The starting design is a 94-residue helical minibinder, modeled against the bacterial small ribosomal subunit protein uS8.

Target sequence: MMTDPISDMLARIRNAALARHDRAEMPHSHVKQHIAAVLKAEGFLDDVRVSEGEGRKTLTLVMRYGRDRASAIDGVRRISAPGRRVYVRFDRIPRVRSGMGISILSTSRGVMTDRQAREQRVGGELLCEVW

Starting binder: GLSLKEQIEKVQKDFRKYIRKELKPYLSKEQIEKIIKSVEEMHENRLEDEEYAKQYVEDMKKEPKSKGGLIGALEASPDLSKEQFDIVKERIEQ

On binder helix 2, Met42 rests against target Tyr87, Ser106, Thr107 and Gly124, while Arg46 forms a salt bridge with target Glu125. Helix 3 pairs Asp59 with target Arg85, helix 4 lays Glu75 along target Tyr87, Val88 and Arg89, and helix 5 meets target Arg89 and Arg92. All structures here are computed, and every verdict on binding is a prediction drawn from a modeled interface, not a measurement.

Each step makes substitutions in the baseline, the best binder so far, and only a variant that outperforms it is carried forward.

## Step 1: Met42His and Asp49His

Met42His with Asp49His is predicted to impair binding severely. Met42 had lain against target Tyr87 and Ser106, and the loop residue Asp49 against target Ser29. The variant cannot be placed reliably, so its new contacts are unknown.

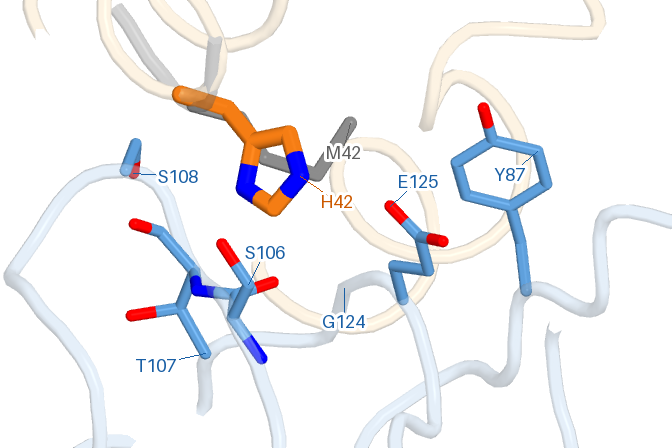
Met42His is overlaid on the baseline pose near target Tyr87 and Ser106, with the old side chain gray, the new one orange and target residues blue. Each close-up shows one of several predicted models, with close polar atoms joined by dashes; the text goes by what most predictions agree on, which may be fewer bonds.

## Step 2: Arg46Lys and Glu75Asn

Arg46Lys and Glu75Asn leave predicted affinity about the same. Lysine preserves the positive charge, the salt bridge to target Glu125 and a hydrogen bond to target Ser106. The shorter Asn75 gives up target Arg89 but hydrogen-bonds to the backbone of target Tyr87, plausibly an even trade.

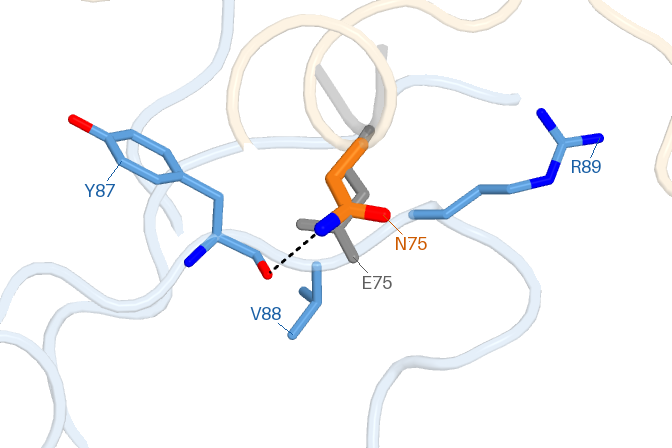
Glu75Asn is shown beside target Tyr87, Val88 and Arg89.

## Step 3: Met42His and Glu51Leu

Paired with Glu51Leu, Met42His underperforms badly in silico, again without a dependable pose. Glu51, on helix 3, had only grazed target Thr3 and Pro5. Suspicion falls on the shared histidine, whose rigid ring may not fit where methionine bends, although it is never tested alone.

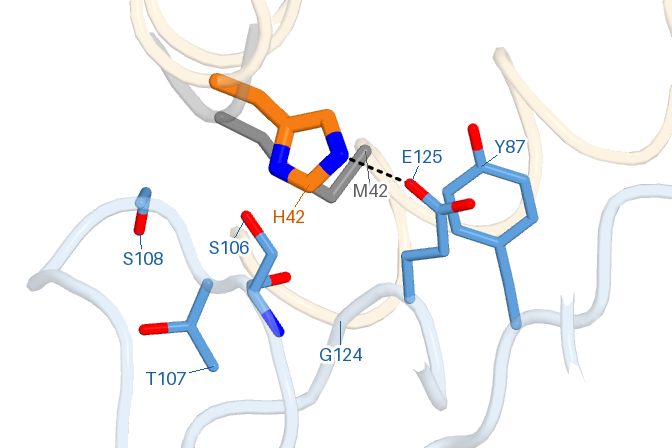
Met42His is shown among target Tyr87, Ser106, Thr107 and Gly124.

## Step 4: His43Gln and Lys65Gln

His43Gln and Lys65Gln are expected to enhance affinity, and both enter the baseline. On helix 2, His43 had brushed target Tyr87 and Glu125; glutamine brushes only the tyrosine. Loop position 65 has no lasting contact in either form. Elsewhere, binder Glu48 gains target His30, while Arg46 loses its bond to target Ser106. These small shifts do not clearly explain the gain.

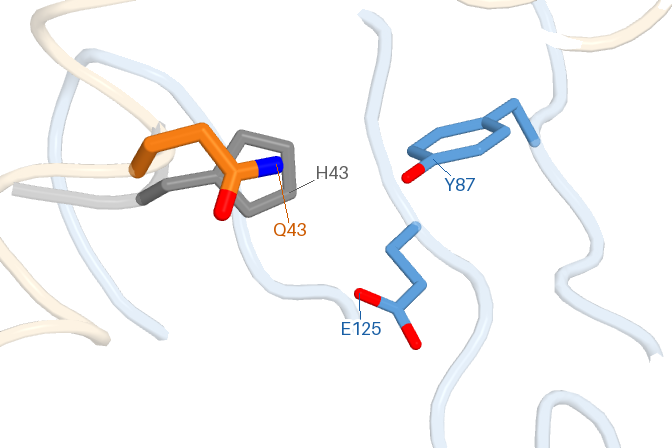
His43Gln is shown near target Tyr87 and Glu125.

## Step 5: Asn45Val and Tyr52Met

The predicted effect of Asn45Val with Tyr52Met is negative. Neither original residue was much engaged, whereas Val45 on helix 2 meets target His30, Val31 and His34, and Met52 on helix 3 meets target Pro5 and Ile6. Binder Arg46 loses touch with target Val31. Added nonpolar contact apparently is not enough here.

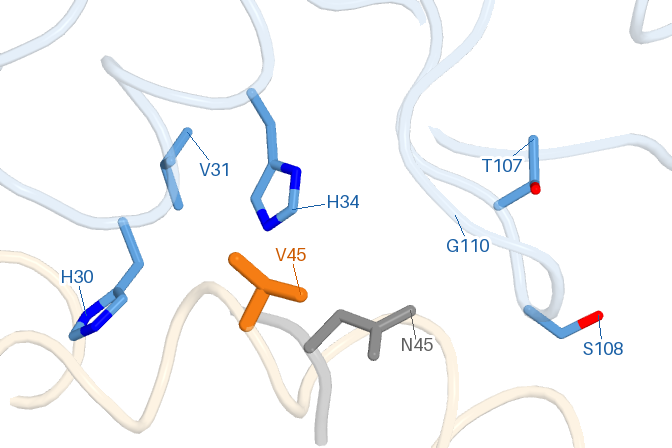
Asn45Val is shown with target His30, Val31 and His34.

## Step 6: Leu80Met and Lys82His

Leu80Met and Lys82His are expected to reduce affinity sharply. Loop position 80 keeps its backbone hydrogen bond to target Arg89. On helix 5, His82 replaces a like-charge approach to target Arg92 with a hydrogen bond to target Asp91. That exchange looks favorable, so the contacts leave the loss unexplained.

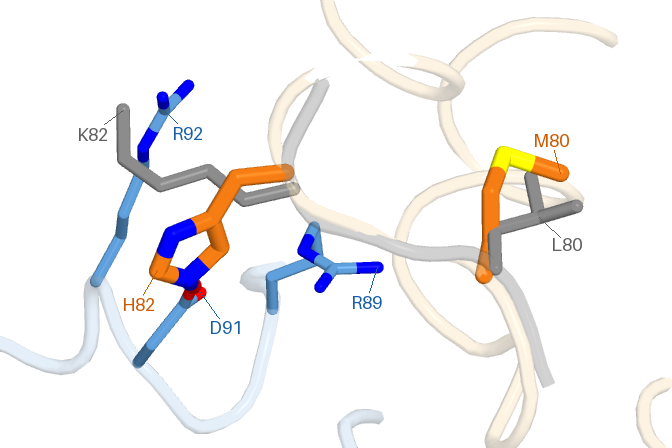
Lys82His and Leu80Met are shown near target Arg89, Asp91 and Arg92.

## Step 7: Glu51Gly and Lys82Ile

Glu51Gly with Lys82Ile greatly underperforms in silico, and no trustworthy complex emerges. Glu51 had skimmed the target's N-terminus, and Lys82 lay near target Arg92. Glycine may destabilize helix 3, or Lys82 may matter more than its contacts suggest, since both variants lacking it fare poorly.

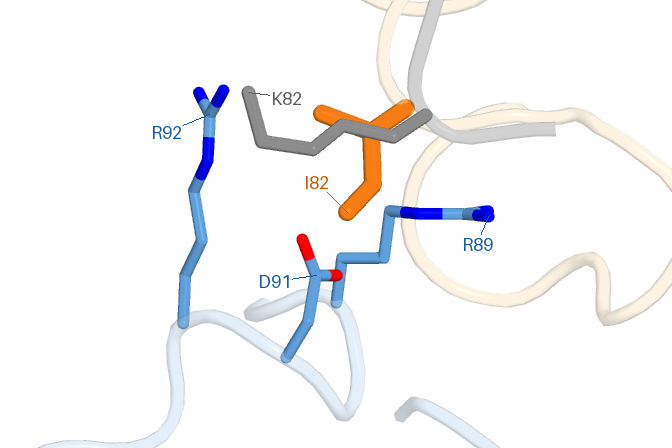
Lys82Ile is shown with target Arg89, Asp91 and Arg92.

## Step 8: Glu41Asp and Ala76Leu

Glu41Asp and Ala76Leu are predicted to improve binding and are carried forward. Asp41, on helix 2, retains the contact with target Ser108. On helix 4, Leu76 settles against target Gly123 and Gly124, which alanine hardly reached. Glycines leave the backbone exposed, and covering it with a larger nonpolar group may account for the gain. Binder Glu75 also acquires a hydrogen bond to the backbone of target Arg89.

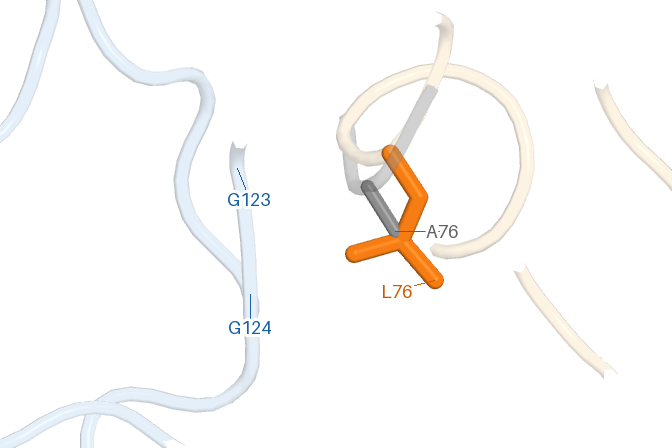
Ala76Leu is shown beside target Gly123 and Gly124.

## Step 9: Ser38Lys and Glu75Trp

For Ser38Lys with Glu75Trp, the predicted effect is strongly negative, and the binder's placement becomes uncertain. Ser38, on helix 2, had lightly touched target Ser108, while Glu75 followed target Tyr87 through Arg89. Tryptophan may be too bulky for that stretch, though the added positive charge could also contribute.

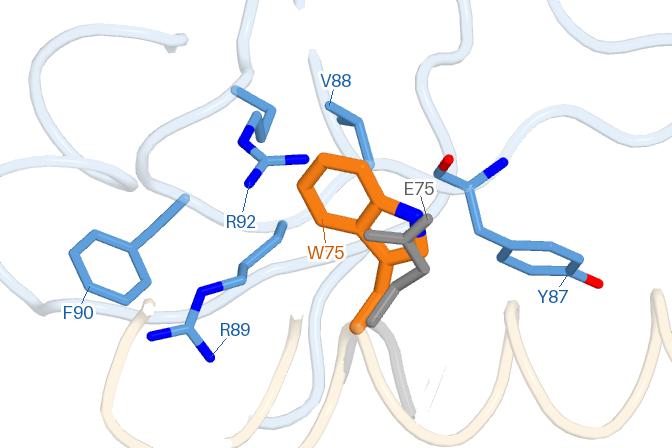
Glu75Trp is overlaid on the baseline pose beside target Tyr87, Val88 and Arg89.

## Step 10: Ser38Asn and Ile87Glu

Ser38Asn and Ile87Glu make little difference to predicted binding. Asn38 sits more fully against target Ser108 than serine did, and binder position 87, on helix 5, stays out of the interface. Neither substitution is kept.

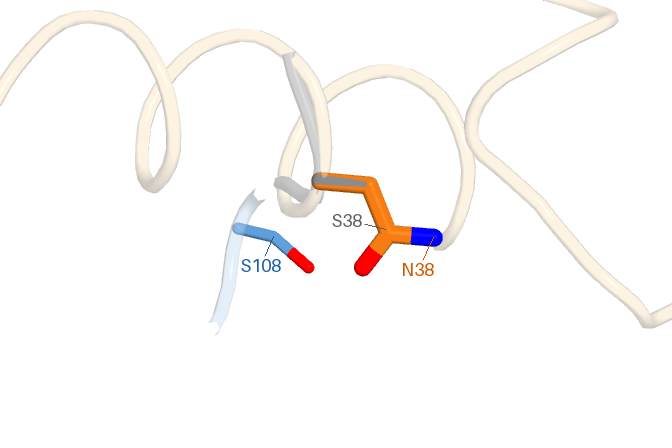
Ser38Asn is shown next to target Ser108.

## Step 11: Arg46Met and Phe85Tyr

Arg46Met with Phe85Tyr is predicted to impair binding. Met46 touches target Val31, Ser106 and Leu127 but cannot reproduce the salt bridge to target Glu125. On helix 5, Tyr85 lies against target Arg89 and Arg92 just as phenylalanine did, making the lost charge the likelier cause.

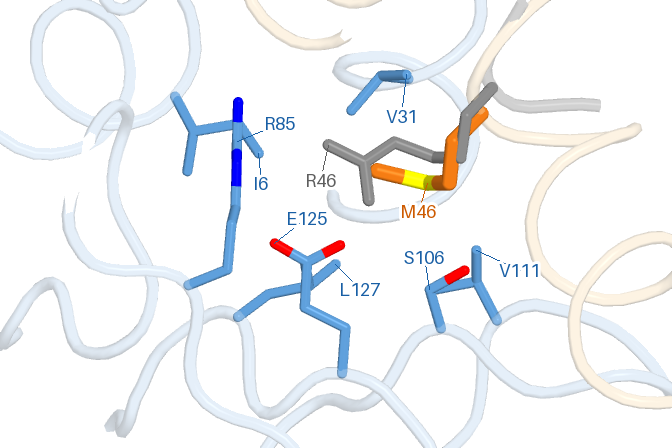
Arg46Met is shown among target Val31, Ser106, Glu125 and Leu127.

## Step 12: Met42Gln and Gln55Glu

Met42Gln and Gln55Glu roughly match the baseline in silico. Gln42 loses target Tyr87 but hydrogen-bonds to target Ser106, suggesting that a flexible polar chain can serve here. On helix 3, Glu55 adds a salt bridge to target Arg85, while binder Arg46 loses its bridge to target Glu125. Gains and losses appear to cancel.

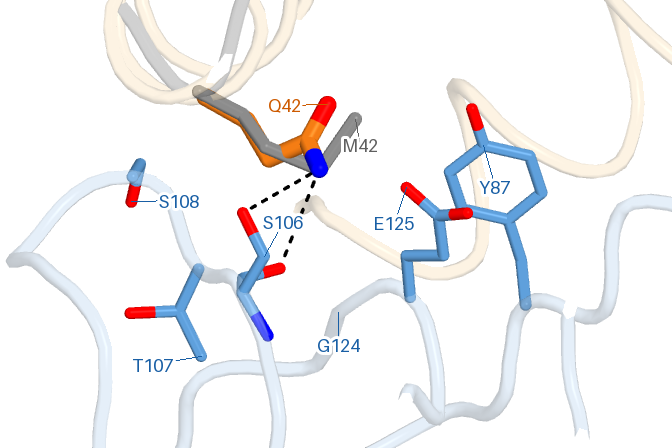
Met42Gln is shown with target Tyr87, Ser106 and Thr107.

## Step 13: Glu75Tyr and Ser81Leu

Glu75Tyr with Ser81Leu is expected to reduce affinity greatly. Tyr75 still lies along target Tyr87 through Arg89 but lacks glutamate's hydrogen bond to the backbone there. Loop position 81 remains marginal to target Arg89. Together with step 9, this hints that aromatic bulk suits binder position 75 poorly.

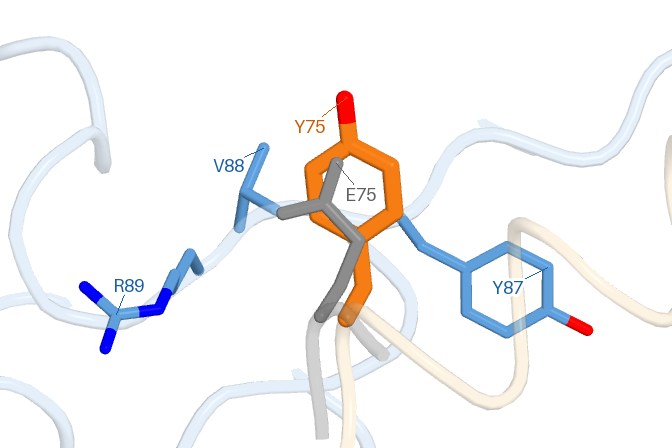
Glu75Tyr is shown beside target Tyr87, Val88 and Arg89.

## Step 14: Asp59Glu and Leu76Val

The variant with Asp59Glu and Leu76Val outperforms in silico and becomes the baseline. Asp59 had by now lost steady contact; the longer glutamate reaches target Met2 and forms a salt bridge with target Arg85. Val76 exchanges leucine's packing for a backbone-to-backbone hydrogen bond with target Gly123. Binder Asn45 also gains hydrogen bonds to target Ser106 and Thr107, while Arg46 lets go of target Val31 and Glu125. The benefit cannot be assigned to either substitution alone.

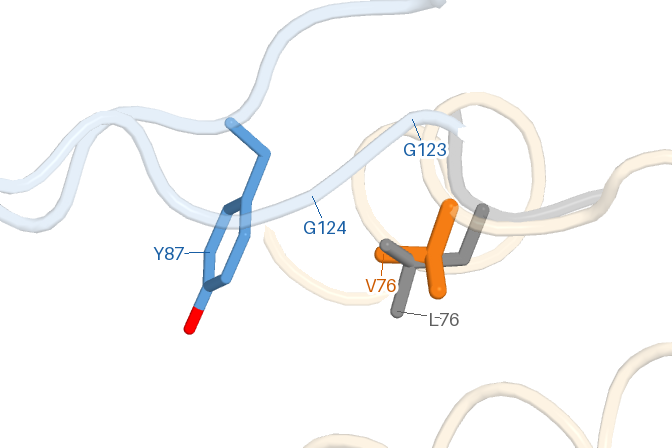
Leu76Val is shown near target Tyr87, Gly123 and Gly124.

## Step 15: Met42Ile and Arg46Tyr

Met42Ile and Arg46Tyr have a negative predicted effect. Tyr46 replaces a like-charge approach to target Arg85 with hydrogen bonds to that residue and target Glu125. Ile42, however, reaches only target Thr107 and Ser108, losing Tyr87, Ser106 and Gly124. Its branched chain may follow this surface less well than methionine.

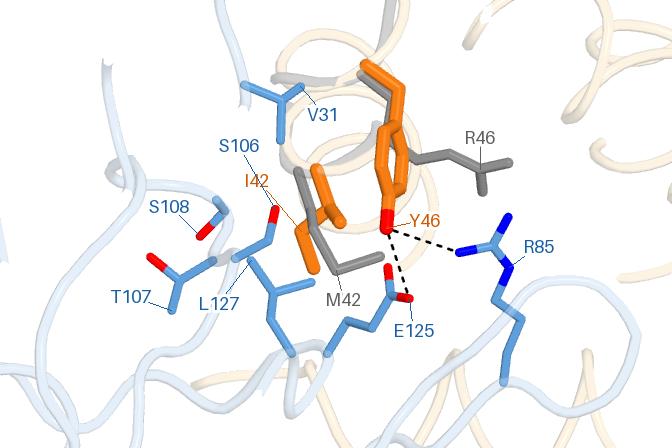
Met42Ile and Arg46Tyr are shown with target Arg85, Thr107, Ser108 and Glu125.

## Step 16: Asn45Tyr and Glu59Gln

With Asn45Tyr and Glu59Gln, expected affinity is essentially unchanged. Tyr45 keeps the hydrogen bonds to target Ser106 and Thr107 and adds one to the backbone of target Gly110. Neutral Gln59 loses target Met2 and Arg85, so a gain at one site may mask a loss at the other.

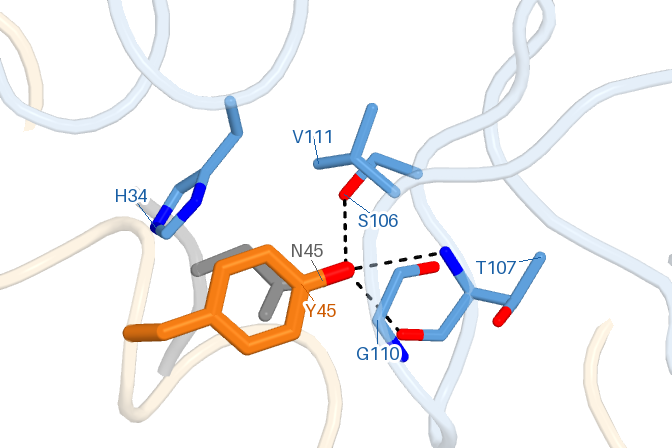
Asn45Tyr is shown among target Ser106, Thr107, Gly110 and Val111.

## Step 17: Ser38Arg and Val76Met

Ser38Arg with Val76Met is predicted to impair binding severely. Arg38 presses closer to target Ser108 but brings its positive charge near target Arg109. Met76 covers target Tyr87, Gly123 and Gly124 without valine's backbone bond. Repulsion is a plausible cause, since lysine at binder position 38 also accompanies a large loss and neutral asparagine does not.

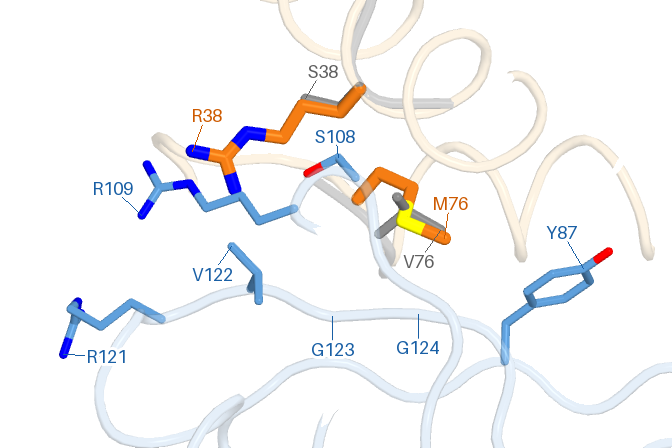
Val76Met and Ser38Arg are shown with target Ser108, Arg109, Gly123 and Gly124.

## Step 18: Arg46Glu and Asp49Ser

Arg46Glu with Asp49Ser underperforms in silico. Position 46 trades one like-charge neighbor, target Arg85, for another, target Glu125. Ser49 loses all of aspartate's contacts with target Ser29, His30 and Val31, and binder Asn45 loses its hydrogen bonds to the target. Both repulsion and the thinner polar network may contribute.

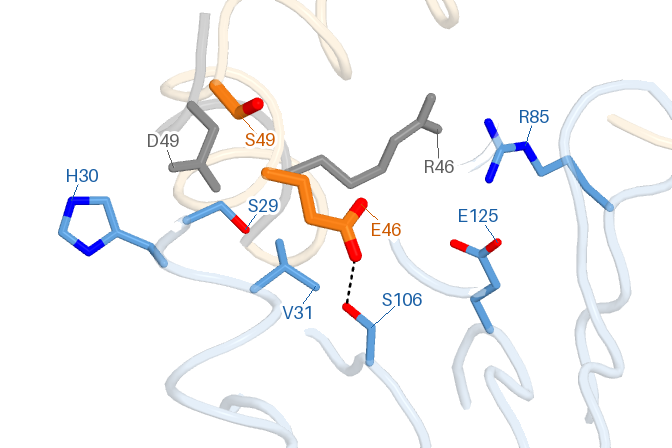
Arg46Glu and Asp49Ser are shown near target Ser29, His30, Val31 and Glu125.

## Step 19: Asp41Glu and Gln55Glu

The predicted effect of Asp41Glu and Gln55Glu is neutral, and the baseline stands. Either acid at position 41 touches target Ser108. Glu55 gains target Pro82 and a salt bridge to target Arg85 but surrenders glutamine's contact with target Met2 and hydrogen bonds to target Thr3, apparently a balanced exchange.

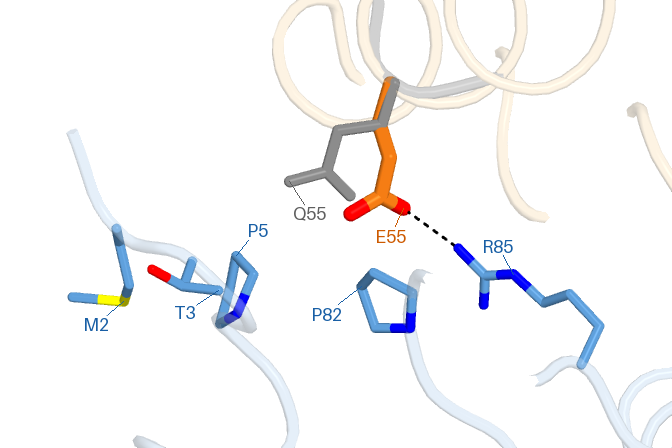
Gln55Glu is shown with target Met2, Thr3, Pro82 and Arg85.

## What the predictions favor

The best design comes from step 14 and far outperforms the start in silico. It carries Glu41Asp, His43Gln, Asp59Glu, Lys65Gln and Ala76Val.

Final binder: GLSLKEQIEKVQKDFRKYIRKELKPYLSKEQIEKIIKSVEDMQENRLEDEEYAKQYVEEMKKEPQSKGGLIGALEVSPDLSKEQFDIVKERIEQ

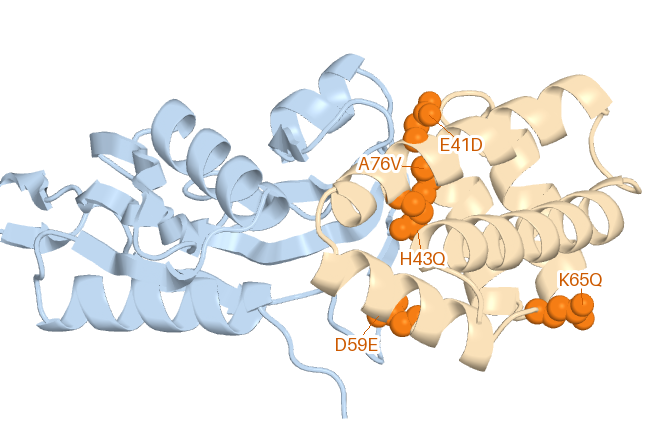
The final complex shows the target in pale blue, the binder in pale orange and the side chains that differ from the start as orange spheres.

Because substitutions come in pairs, preferences at single positions are inferences. Helix 2 and the following loop carry the center of the modeled interface. The predictions favor a flexible, unbranched chain at binder position 42, methionine or possibly glutamine, and a hydrogen-bonding residue at 45, both facing target Ser106 and Thr107. They favor keeping Asp49 beside target His30, and arginine or lysine at 46, although the final contacts do not explain that last preference.

On helix 3, they favor retaining Tyr52 against target Pro5 and Ile6, along with an acid that reaches target Arg85, as Glu59 does. On helix 4, they favor glutamate or asparagine at 75, and valine or leucine at 76 against target Gly123. Helix 5 retains Phe85 and Asp86 beside target Arg92.

The changes to avoid are those accompanying the largest predicted losses: histidine at binder position 42, an aromatic ring at 75, a positive charge at 38, and replacement of Glu51 or Lys82.